Designing a minibinder against an AntA/AntB antirepressor domain protein

A leucine stands exposed on a helix of the target, with other nonpolar side chains beside it, lysines toward one end of the helix and glutamates toward the other. What kind of partner suits such a surface? The target is an AntA/AntB antirepressor domain-containing protein from Microscilla, and the binder is a helical miniprotein of 85 residues. Every complex described here is a computed model, and every outcome is a prediction drawn from such models, not a measurement.

Target sequence: MKDLMNEITLYLQSDQVFPVDFEAFWQWCGYSTKQKAEQMLQKNFTQGIDFNFNREVKVQKEGKRQVTRKIKTYQLTIDCAKSFAMLAQTEKGREVRLYFLECEKRLKALTKGKNKLQILKESVETLIDHEERISDLEQEREEAKVYLAAINKAPSQTLFVDTRRAFDHLIKSYAIAKGIPPQEVYATFYRQFSIRYQVQLYHLAQKADKTPIAWIESRGYITQAYDLARELFVE

Starting binder: SDYVSRADFEEAREVADKMEGLLERLLRRVRASRRFRRESRRAVRRAKRLLAAGERTGLPRGIDFEVLDLFDEVIHFLIRLLAAM

Backbone model:
């Protein structure tokens, strides 16, 4: 009976509309003759919907001679095969139906395994994406450290064109290198600027309707701010 | 018996290869005990051996679920390594 179970599994996996070969199937269902099995099939089921057939030529030995006969071979849908086995009402027909149920259970378990594999694949891809993002952040941090080290070795290198940009870049690089929000670094700087130059920076900027750094820049103090930032965060 | 198509074996092998690649990259970057390194690598290698054996026989019953269990175990190793970065 392993052959029957294997055949049923193949039928269930087939993409064909009529995957079940009736020629062995009616015998598995316990019919004594093909003629009775054919009558049951044709009486209870519909050609083109439940089954189809082909005509074949078969050479048979009857007694001491060979004869040729035309025979019909039938192909059934899965549902037709199940219903046919139920209608047989034999112990063999019951066994065939039980094999269909077992094979369907096994195929359902296989589909569950394929779904689990897909979930695991997506999980691995997500973890790879996270590792890449962490690597990108580590690279950014190393670049910030290299920049700060280069500034530490040189005298003040105020750019004639954009000292404000150099200041902002220094603050942001320090924030990245230390893992501190940039706002905290700016706040620390503004407090120290206020102390060093004895000014009420926040108050003056607010009166001018400017951010503190915009106020510093507008008053021509950006070079002093850059030098102070180097003193505070590079050294 | 459970039948697994050639495409399913190829997909599972791809997953195993991705897990192994990520594991080795993380083990290069994260300090982990000798036991952790051995056990994580053993899990991946065992999963790959079971996949290869199942593919050769064409009858991978039980191997799919044991392989999937090993993949799940490797995922837990990978999450622990990522958390330690």
């Amino acid at each position: 009976m392993k052959d029957l179970m294997n055949e049923i599994t193949l039928y269930l996996q087939s993409d064909q509309v009529f995957p079940v070969d009736f020629e062995a199937f009616w015998q598995w269902c316990g019919y004594s003759t093909k003629q009775k099995a054919e009558q049951m099939l044709q009486k209870n089921f519909t050609q083109g919907i439940d089954f189809n057939f082909n005509r074949e030529v078969k050479v048979q030995k009857e007694g001491k001679r060979q004869v040729t006969r035309k025979i019909k071979t039938y192909q059934l849908t899965i549902d037709c095969a199940k219903s046919f086995a139920m209608l047989a009402q034999t112990e063999k027909g019951r066994e065939v139906r039980l094999y269909f149920l077992e094979c369907e259970k096994r195929l359902k378990a296989l589909t569950k395994g394929k779904n689990k594999l897909q979930i695991l694949k997506e999980s691995v891809e997500t973890l790879i994406d996270h590792e890449e993002r962490i690597s990108d952040l580590e690279q950014e941090r190393e670049e910030a450290k290299v920049y700060l080290a280069a500034i530490n070795k040189a005298p003040s290198q105020t750019l004639f064109v954009d000292t404000r940009r150099a200041f902002d870049h220094l603050i942001k690089s320090y924030a990245i290198a230390k893992g501190i929000p940039p706002q905290e670094v700016y706040a620390t700087f503004y407090r120290q600027f206020s102390i060093r130059y004895q000014v009420q920076l926040y108050h003056l900027a607010q009166k001018a309707d400017k951010t503190p750094i915009a106020w510093i820049e507008s008053r021509g103090y950006i070079t002093q701010a850059y030098d102070l930032a180097r003193e505070l965060f590079v050294e | 018996s459970d039948y697994v198509s050639r495409a399913d074996f190829e997909e599972a092998r791809e997953v195993a290869d991705k897990m192994e690649g990520l594991l080795e990259r993380l083990l290069r970057r994260v300090r982990a005990s000798r036991r952790f390194r051995r056990e994580s690598r053993r899990a991946v290698r065992r999963a790959k051996r079971l996949l290869a054996a199942g593919e050769r026989t064409g009858l991978p019953r039980g191997i799919d679920f044991e392989v999937l269990d090993l993949f799940d175990e490797v995922i837990h190793f990978l999450i622990r390594l990522l958390a330690a970065m």

That leucine is the target's Leu127, and the starting binder lays its first and third helices along the helix that carries it. Each candidate is made by mutating the template, meaning the best design so far, and is judged against it.

1. What happens when L68T puts a threonine into the binder's third helix? Result: the candidate is a poorer predicted binder. The binder's Leu68 lies against Gly113, Lys116, Leu117 and Leu120 of the target, whereas threonine reaches only Lys116 and Leu120. Farther along, the binder's Ile75 trades the target's Ser123 and Leu127 for Leu120. A shorter, more polar side chain probably covers this patch less well and lets the helix settle differently. The template keeps Leu68.

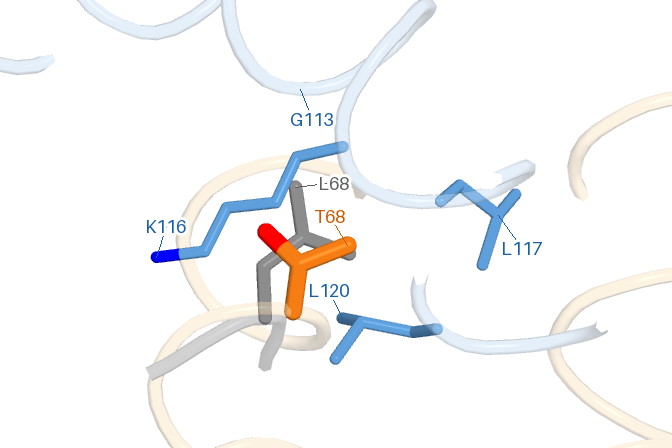
L68T with the earlier binder overlaid on the new pose, showing the old side chain in gray, the new one in orange and target residues Gly113, Lys116, Leu117 and Leu120 in blue. Throughout, dashed lines are the polar contacts of just the one model drawn; the text follows the consensus of the predictions, so the two can differ.

2. One turn along that helix, how does F71D fare? Result: it gives a far poorer predicted binder and is dropped. The ring of the binder's Phe71 rests on the target's Leu117 and Leu120. With aspartate there, the binder cannot be placed reliably, so there are no new contacts to inspect. The likely cost is twofold: a broad nonpolar surface disappears, and a charge arrives beside leucines that cannot compensate for its loss of water.

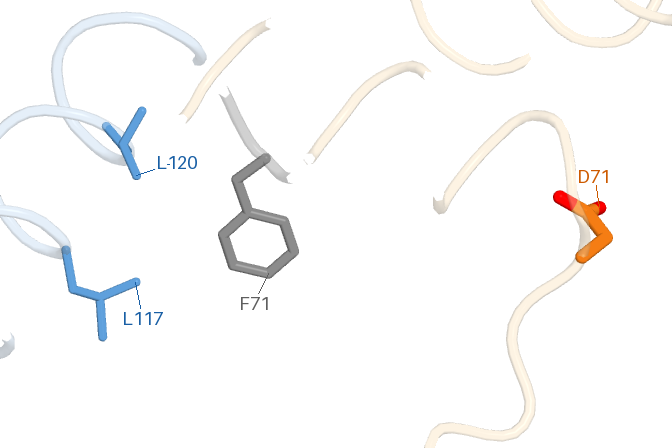
F71D overlaid on the template's pose, with target Leu117 and Leu120.

3. What comes of S1W/R29W/I75V, which alters the binder's first residue and both contacting helices? Result: this is a much poorer predicted binder, and the template stands. In the binder, Ser1 has no lasting contact with the target, while Arg29 forms salt bridges to target Glu131 and Glu138 and a hydrogen bond to Ser135. The binder's Ile75 touches target Ser123, Val124 and Leu127. Tryptophan cannot supply arginine's charge, and valine is a carbon short of isoleucine, but no dependable complex emerges and the mutations cannot be weighed separately.

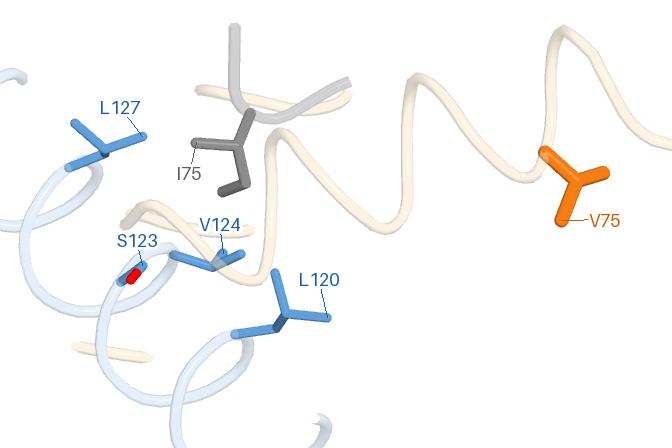
I75V overlaid on the template's pose, with target Leu120, Ser123, Val124 and Leu127.

4. Near the end of the third helix, what does L82N do? Result: the candidate is a far poorer predicted binder, so leucine stays. The binder's Leu82 sits against the target's Leu127 and Glu131, and the asparagine version finds no convincing position on the target. The two side chains branch similarly, but an amide needs hydrogen-bond partners. This suggests that nonpolar character matters next to Leu127, and that shape alone is not enough.

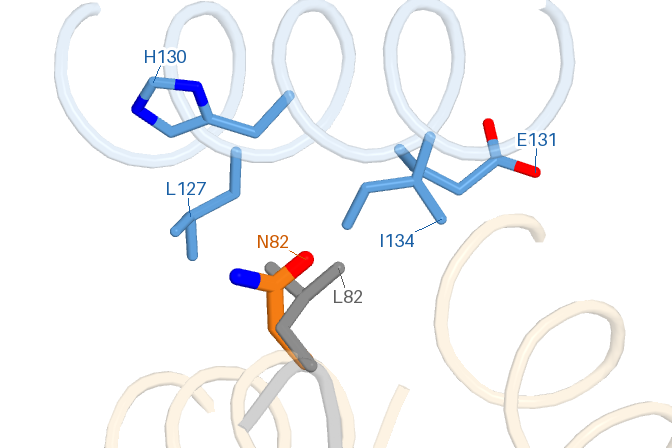
L82N overlaid on the template's pose, with target Leu127, His130, Glu131 and Ile134.

5. And if I79V removes a single carbon from the same helix? Result: it is about as good a predicted binder as the template. Isoleucine and valine both touch the target's Leu127, and both are nonpolar and branched at the beta carbon. The extra carbon apparently contributes little in this complex. With nothing gained, Ile79 remains.

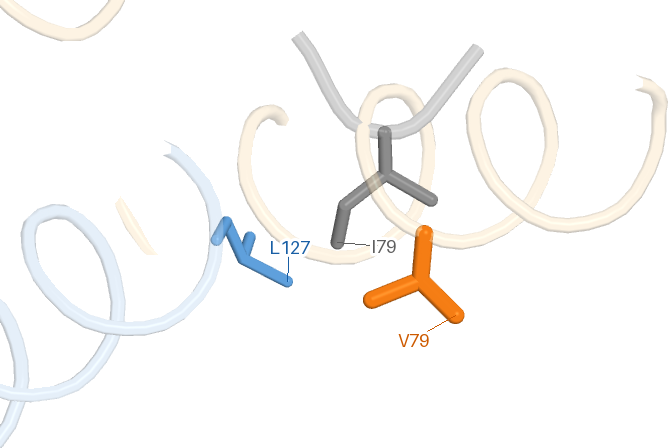
I79V beside target Leu127.

6. Turning to the first helix, what is the effect of R29Y? Result: a far poorer predicted binder emerges, and Arg29 is retained. The arginine's links to the target's Glu131, Ser135 and Glu138 give way to a complex too uncertain to interpret. Tyrosine can donate a hydrogen bond, but it has neither the positive charge nor the flexibility that seem to suit this acidic stretch. That reading also fits the tryptophan of candidate 3.

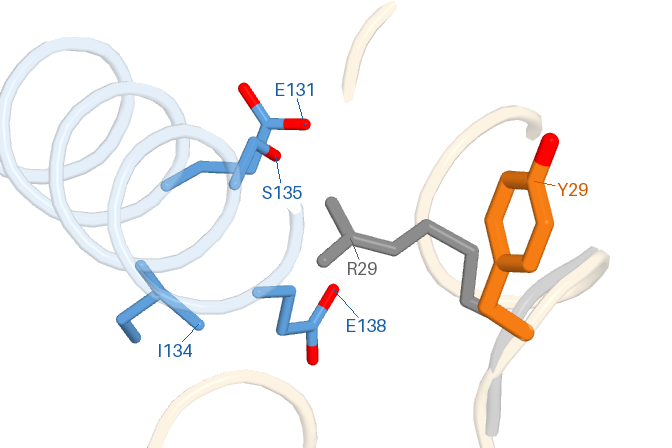
R29Y overlaid on the template's pose, with target Glu131, Ile134, Ser135 and Glu138.

7. How does the design respond to L22Q, also in the first helix? Result: it becomes a much poorer predicted binder. The binder's Leu22 spans the target's Leu127, Ile128 and Glu131, but glutamine holds on to Ile128 alone. The binder's Lys18 also parts from Ile128, while its Arg25 and Met85 settle against Glu131. Those additions evidently do not make up for a polar amide within a nonpolar cluster, and the mutation is discarded.

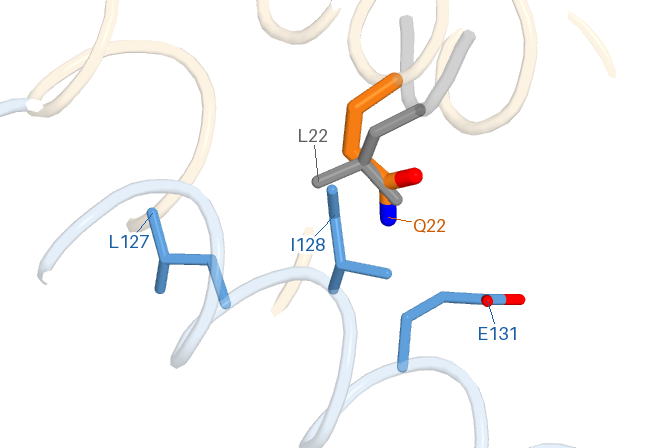
L22Q with target Leu127, Ile128 and Glu131.

8. What about a positive charge at that position, L22R? Result: this too is a far poorer predicted binder, leaving the template unchanged. Arginine might in principle pair with a nearby target glutamate, but no trustworthy arrangement of the chains appears. Leucine's contacts with the target's Leu127 and Ile128 suggest why: a charged group is probably hard to accommodate between hydrocarbon surfaces, even with acids close by.

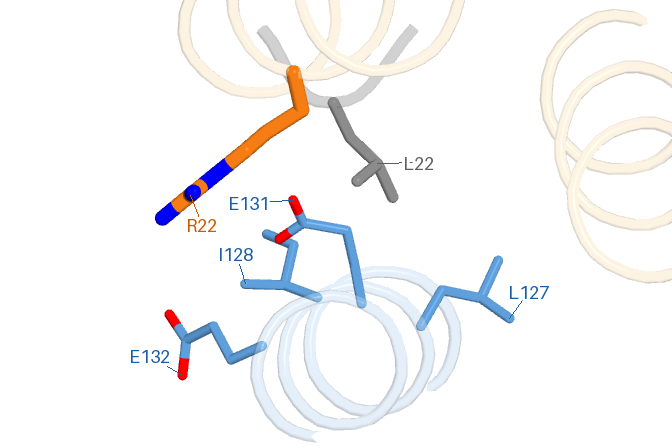
L22R overlaid on the template's pose, with target Leu127, Ile128, Glu131 and Glu132.

9. Where does Y3A/L68M/L78R lead, with one mutation in the opening loop and two in the third helix? Result: to a much poorer predicted binder, which is set aside. In the template, Tyr3 touches the target's Thr9, Leu68 covers the patch around target Leu117, and Leu78 meets target Leu127. The candidate has no reliable docked position. Placing arginine next to Leu127 is a plausible cause, but the lost ring or the more flexible methionine could also contribute.

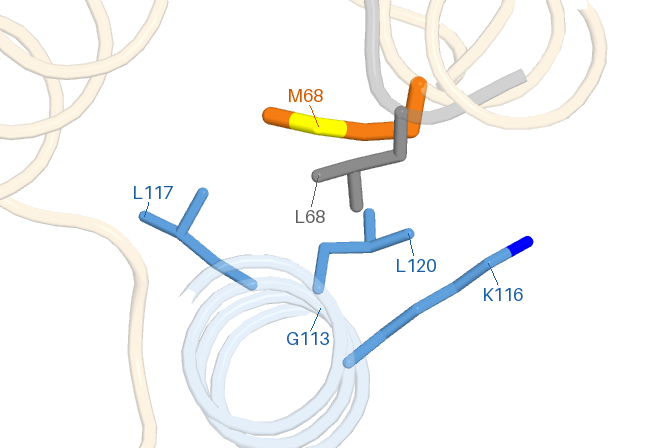
L68M overlaid on the template's pose, with target Gly113, Lys116, Leu117 and Leu120.

10. What follows from L26H in the first helix? Result: the candidate is a far poorer predicted binder, and Leu26 stays. This binder leucine only grazes the target's Glu131, yet with histidine the placement of the whole binder becomes uncertain. The contacts do not explain so large an effect. Perhaps leucine supports neighboring interface side chains or the packing of the binder's own helices.

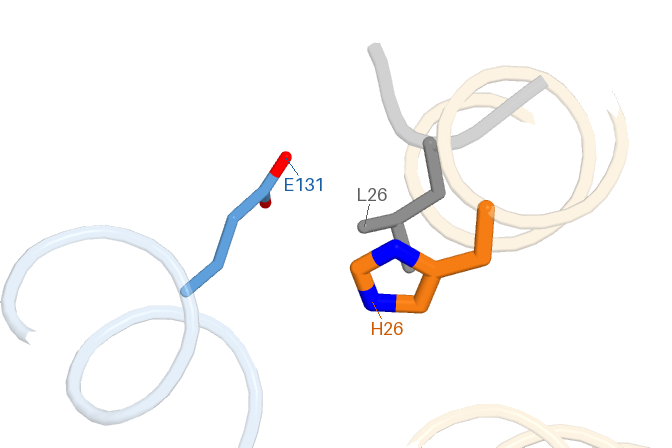
L26H beside target Glu131.

11. Earlier in that helix, what does E11M bring? Result: it makes a better predicted binder, which becomes the template. The binder's Glu11 lies against the target's Leu117 and Lys121 and forms a salt bridge with the lysine. Methionine gives up the bridge but still touches both, and probably suits the leucine and the lysine's hydrocarbon stem better. Elsewhere, the binder's Lys18 gains contact with target Val124, and its Arg25 leans on Glu131. The improvement comes even though the binder's Glu14 now approaches the like charge of target Glu125.

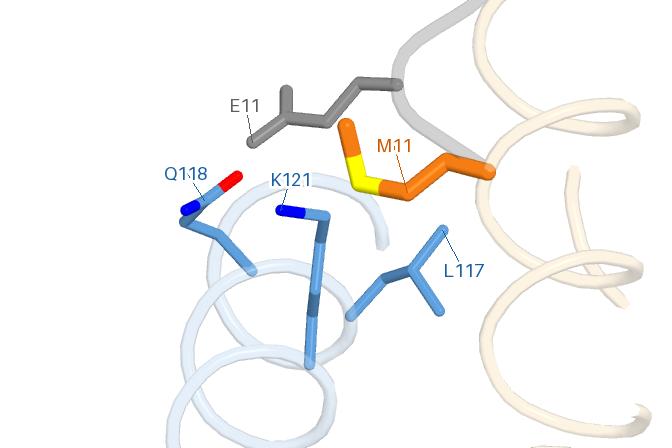
E11M with target Leu117, Gln118 and Lys121.

12. With Met11 in place, how does the aromatic mutation L22F do? Result: it is a far poorer predicted binder and is not adopted. Phenylalanine touches the same target residues as leucine: Leu127, Ile128 and Glu131. Around it, however, the binder's Lys18 comes away from target Val124 and Ile128, and its Arg25 stops leaning on Glu131, which its Met85 now reaches. In this particular template, the larger ring may disturb its neighbors.

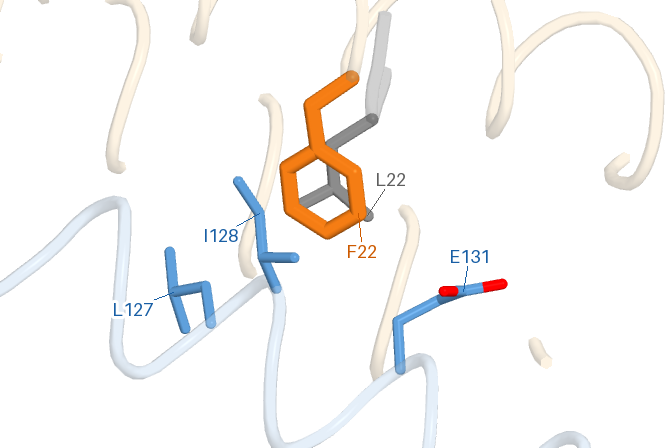
L22F with target Leu127, Ile128 and Glu131.

13. What happens when K18V/L68F/L82W shortens one side chain in the first helix and enlarges two in the third? Result: the combination is a much poorer predicted binder, and none of it is kept. The binder's Lys18 lies across target Val124 and Ile128 and pairs with Glu125, a salt bridge valine cannot make. The new rings replace leucines facing the target's Leu117 and Leu127, respectively, and might crowd those sites. Without a credible complex, the cause remains open.

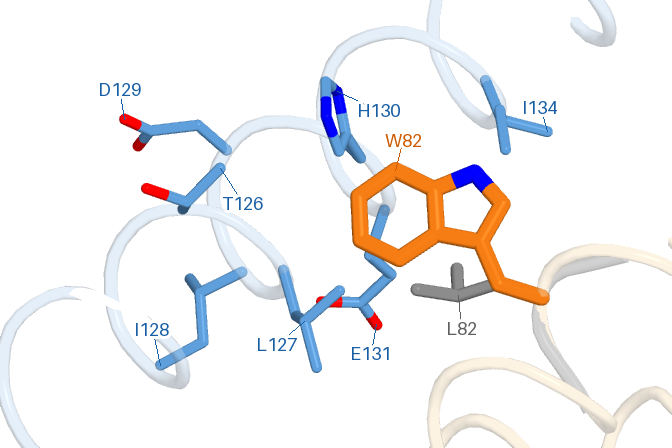
L82W overlaid on the template's pose, with target residues including Leu127, His130, Glu131 and Ile134.

14. At the binder's last residue, what difference does M85Q make? Result: the candidate is a better predicted binder and takes over as the template, with Met11 retained. Glutamine touches the target's Ile134 just as methionine does. Elsewhere, the binder's Asp72 gains a salt bridge to target Arg106, and its Lys18 rests against Glu125 while nearing the like-charged Lys121. The binder's Arg25 and Phe65 lose their packing against target Glu131 and Gly113, respectively. A polar residue may suit the end of the chain, and the distant bridge may help, but the local contact offers no explanation.

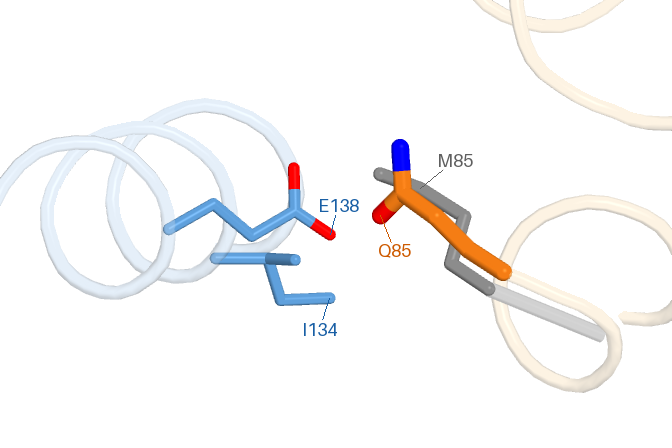
M85Q with the earlier binder overlaid on the new pose, showing target Ile134 and Glu138.

15. How does L22F/D64Y/V67I fare, joining the phenylalanine to two mutations early in the third helix? Result: it is a better predicted binder, and all three mutations are carried forward. The binder's Asp64 has no consistent partner on the target, whereas Tyr64 reaches Leu117. Binder position 67 makes no steady contact as valine or isoleucine, and Phe22 keeps leucine's contacts with target Leu127, Ile128 and Glu131. The binder's Leu78 and Gln85 let go of target Leu127 and Ile134, respectively. Extra cover for Leu117 is an attractive explanation, but no candidate tests Tyr64 alone. Set beside candidate 12, this suggests that the effect of Phe22 depends on, or is outweighed by, the other mutations present.

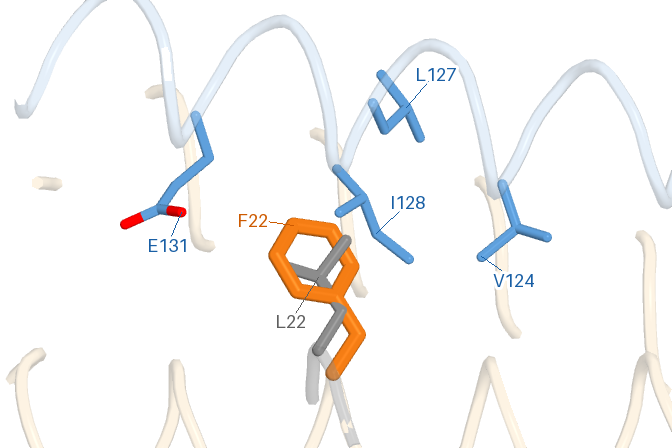
L22F with target Val124, Leu127, Ile128 and Glu131.

The best design overall is candidate 15, which carries E11M/L22F/D64Y/V67I/M85Q. It is a far better predicted binder than the starting design, and its interface is modelled with confidence.

Final binder: SDYVSRADFEMAREVADKMEGFLERLLRRVRASRRFRRESRRAVRRAKRLLAAGERTGLPRGIYFEILDLFDEVIHFLIRLLAAQ

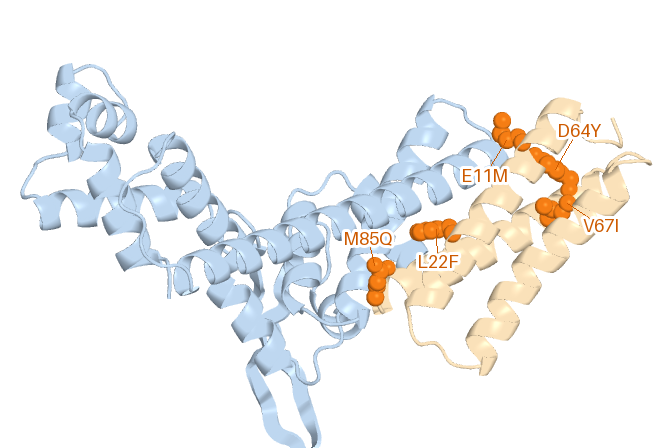
The final complex, with the target in pale blue, the binder in pale orange and the side chains changed from the start as orange spheres.

So what does this target want? The predictions favor a nonpolar stripe along its helix. The target's Leu117 and Leu120 are covered by the binder's Leu68 and Phe71, with Met11 and Tyr64 joining them at Leu117. The target's Leu127 is enclosed by binder positions 22, 75, 79 and 82. Valine serves about as well as isoleucine at 79, while 22 favors leucine, with phenylalanine succeeding only in combination. The final model also sets the binder's His76, Ile79 and Ala83 against another target helix, around Arg94 and Tyr99, though no candidate isolates the value of those contacts.

Around the stripe, the predictions favor complementary charges: the binder's Arg25 and Arg29 facing target Glu131, Lys18 facing Glu125, and Asp69 and Asp72 facing Lys116 and Arg106. Of these, only Arg29 is tested alone, and position 11 shows that a salt bridge can be worth trading for a nonpolar side chain. The predictions disfavor polar or charged replacements at binder positions 22, 68, 71 and 82, histidine at 26, and an aromatic ring in place of Arg29.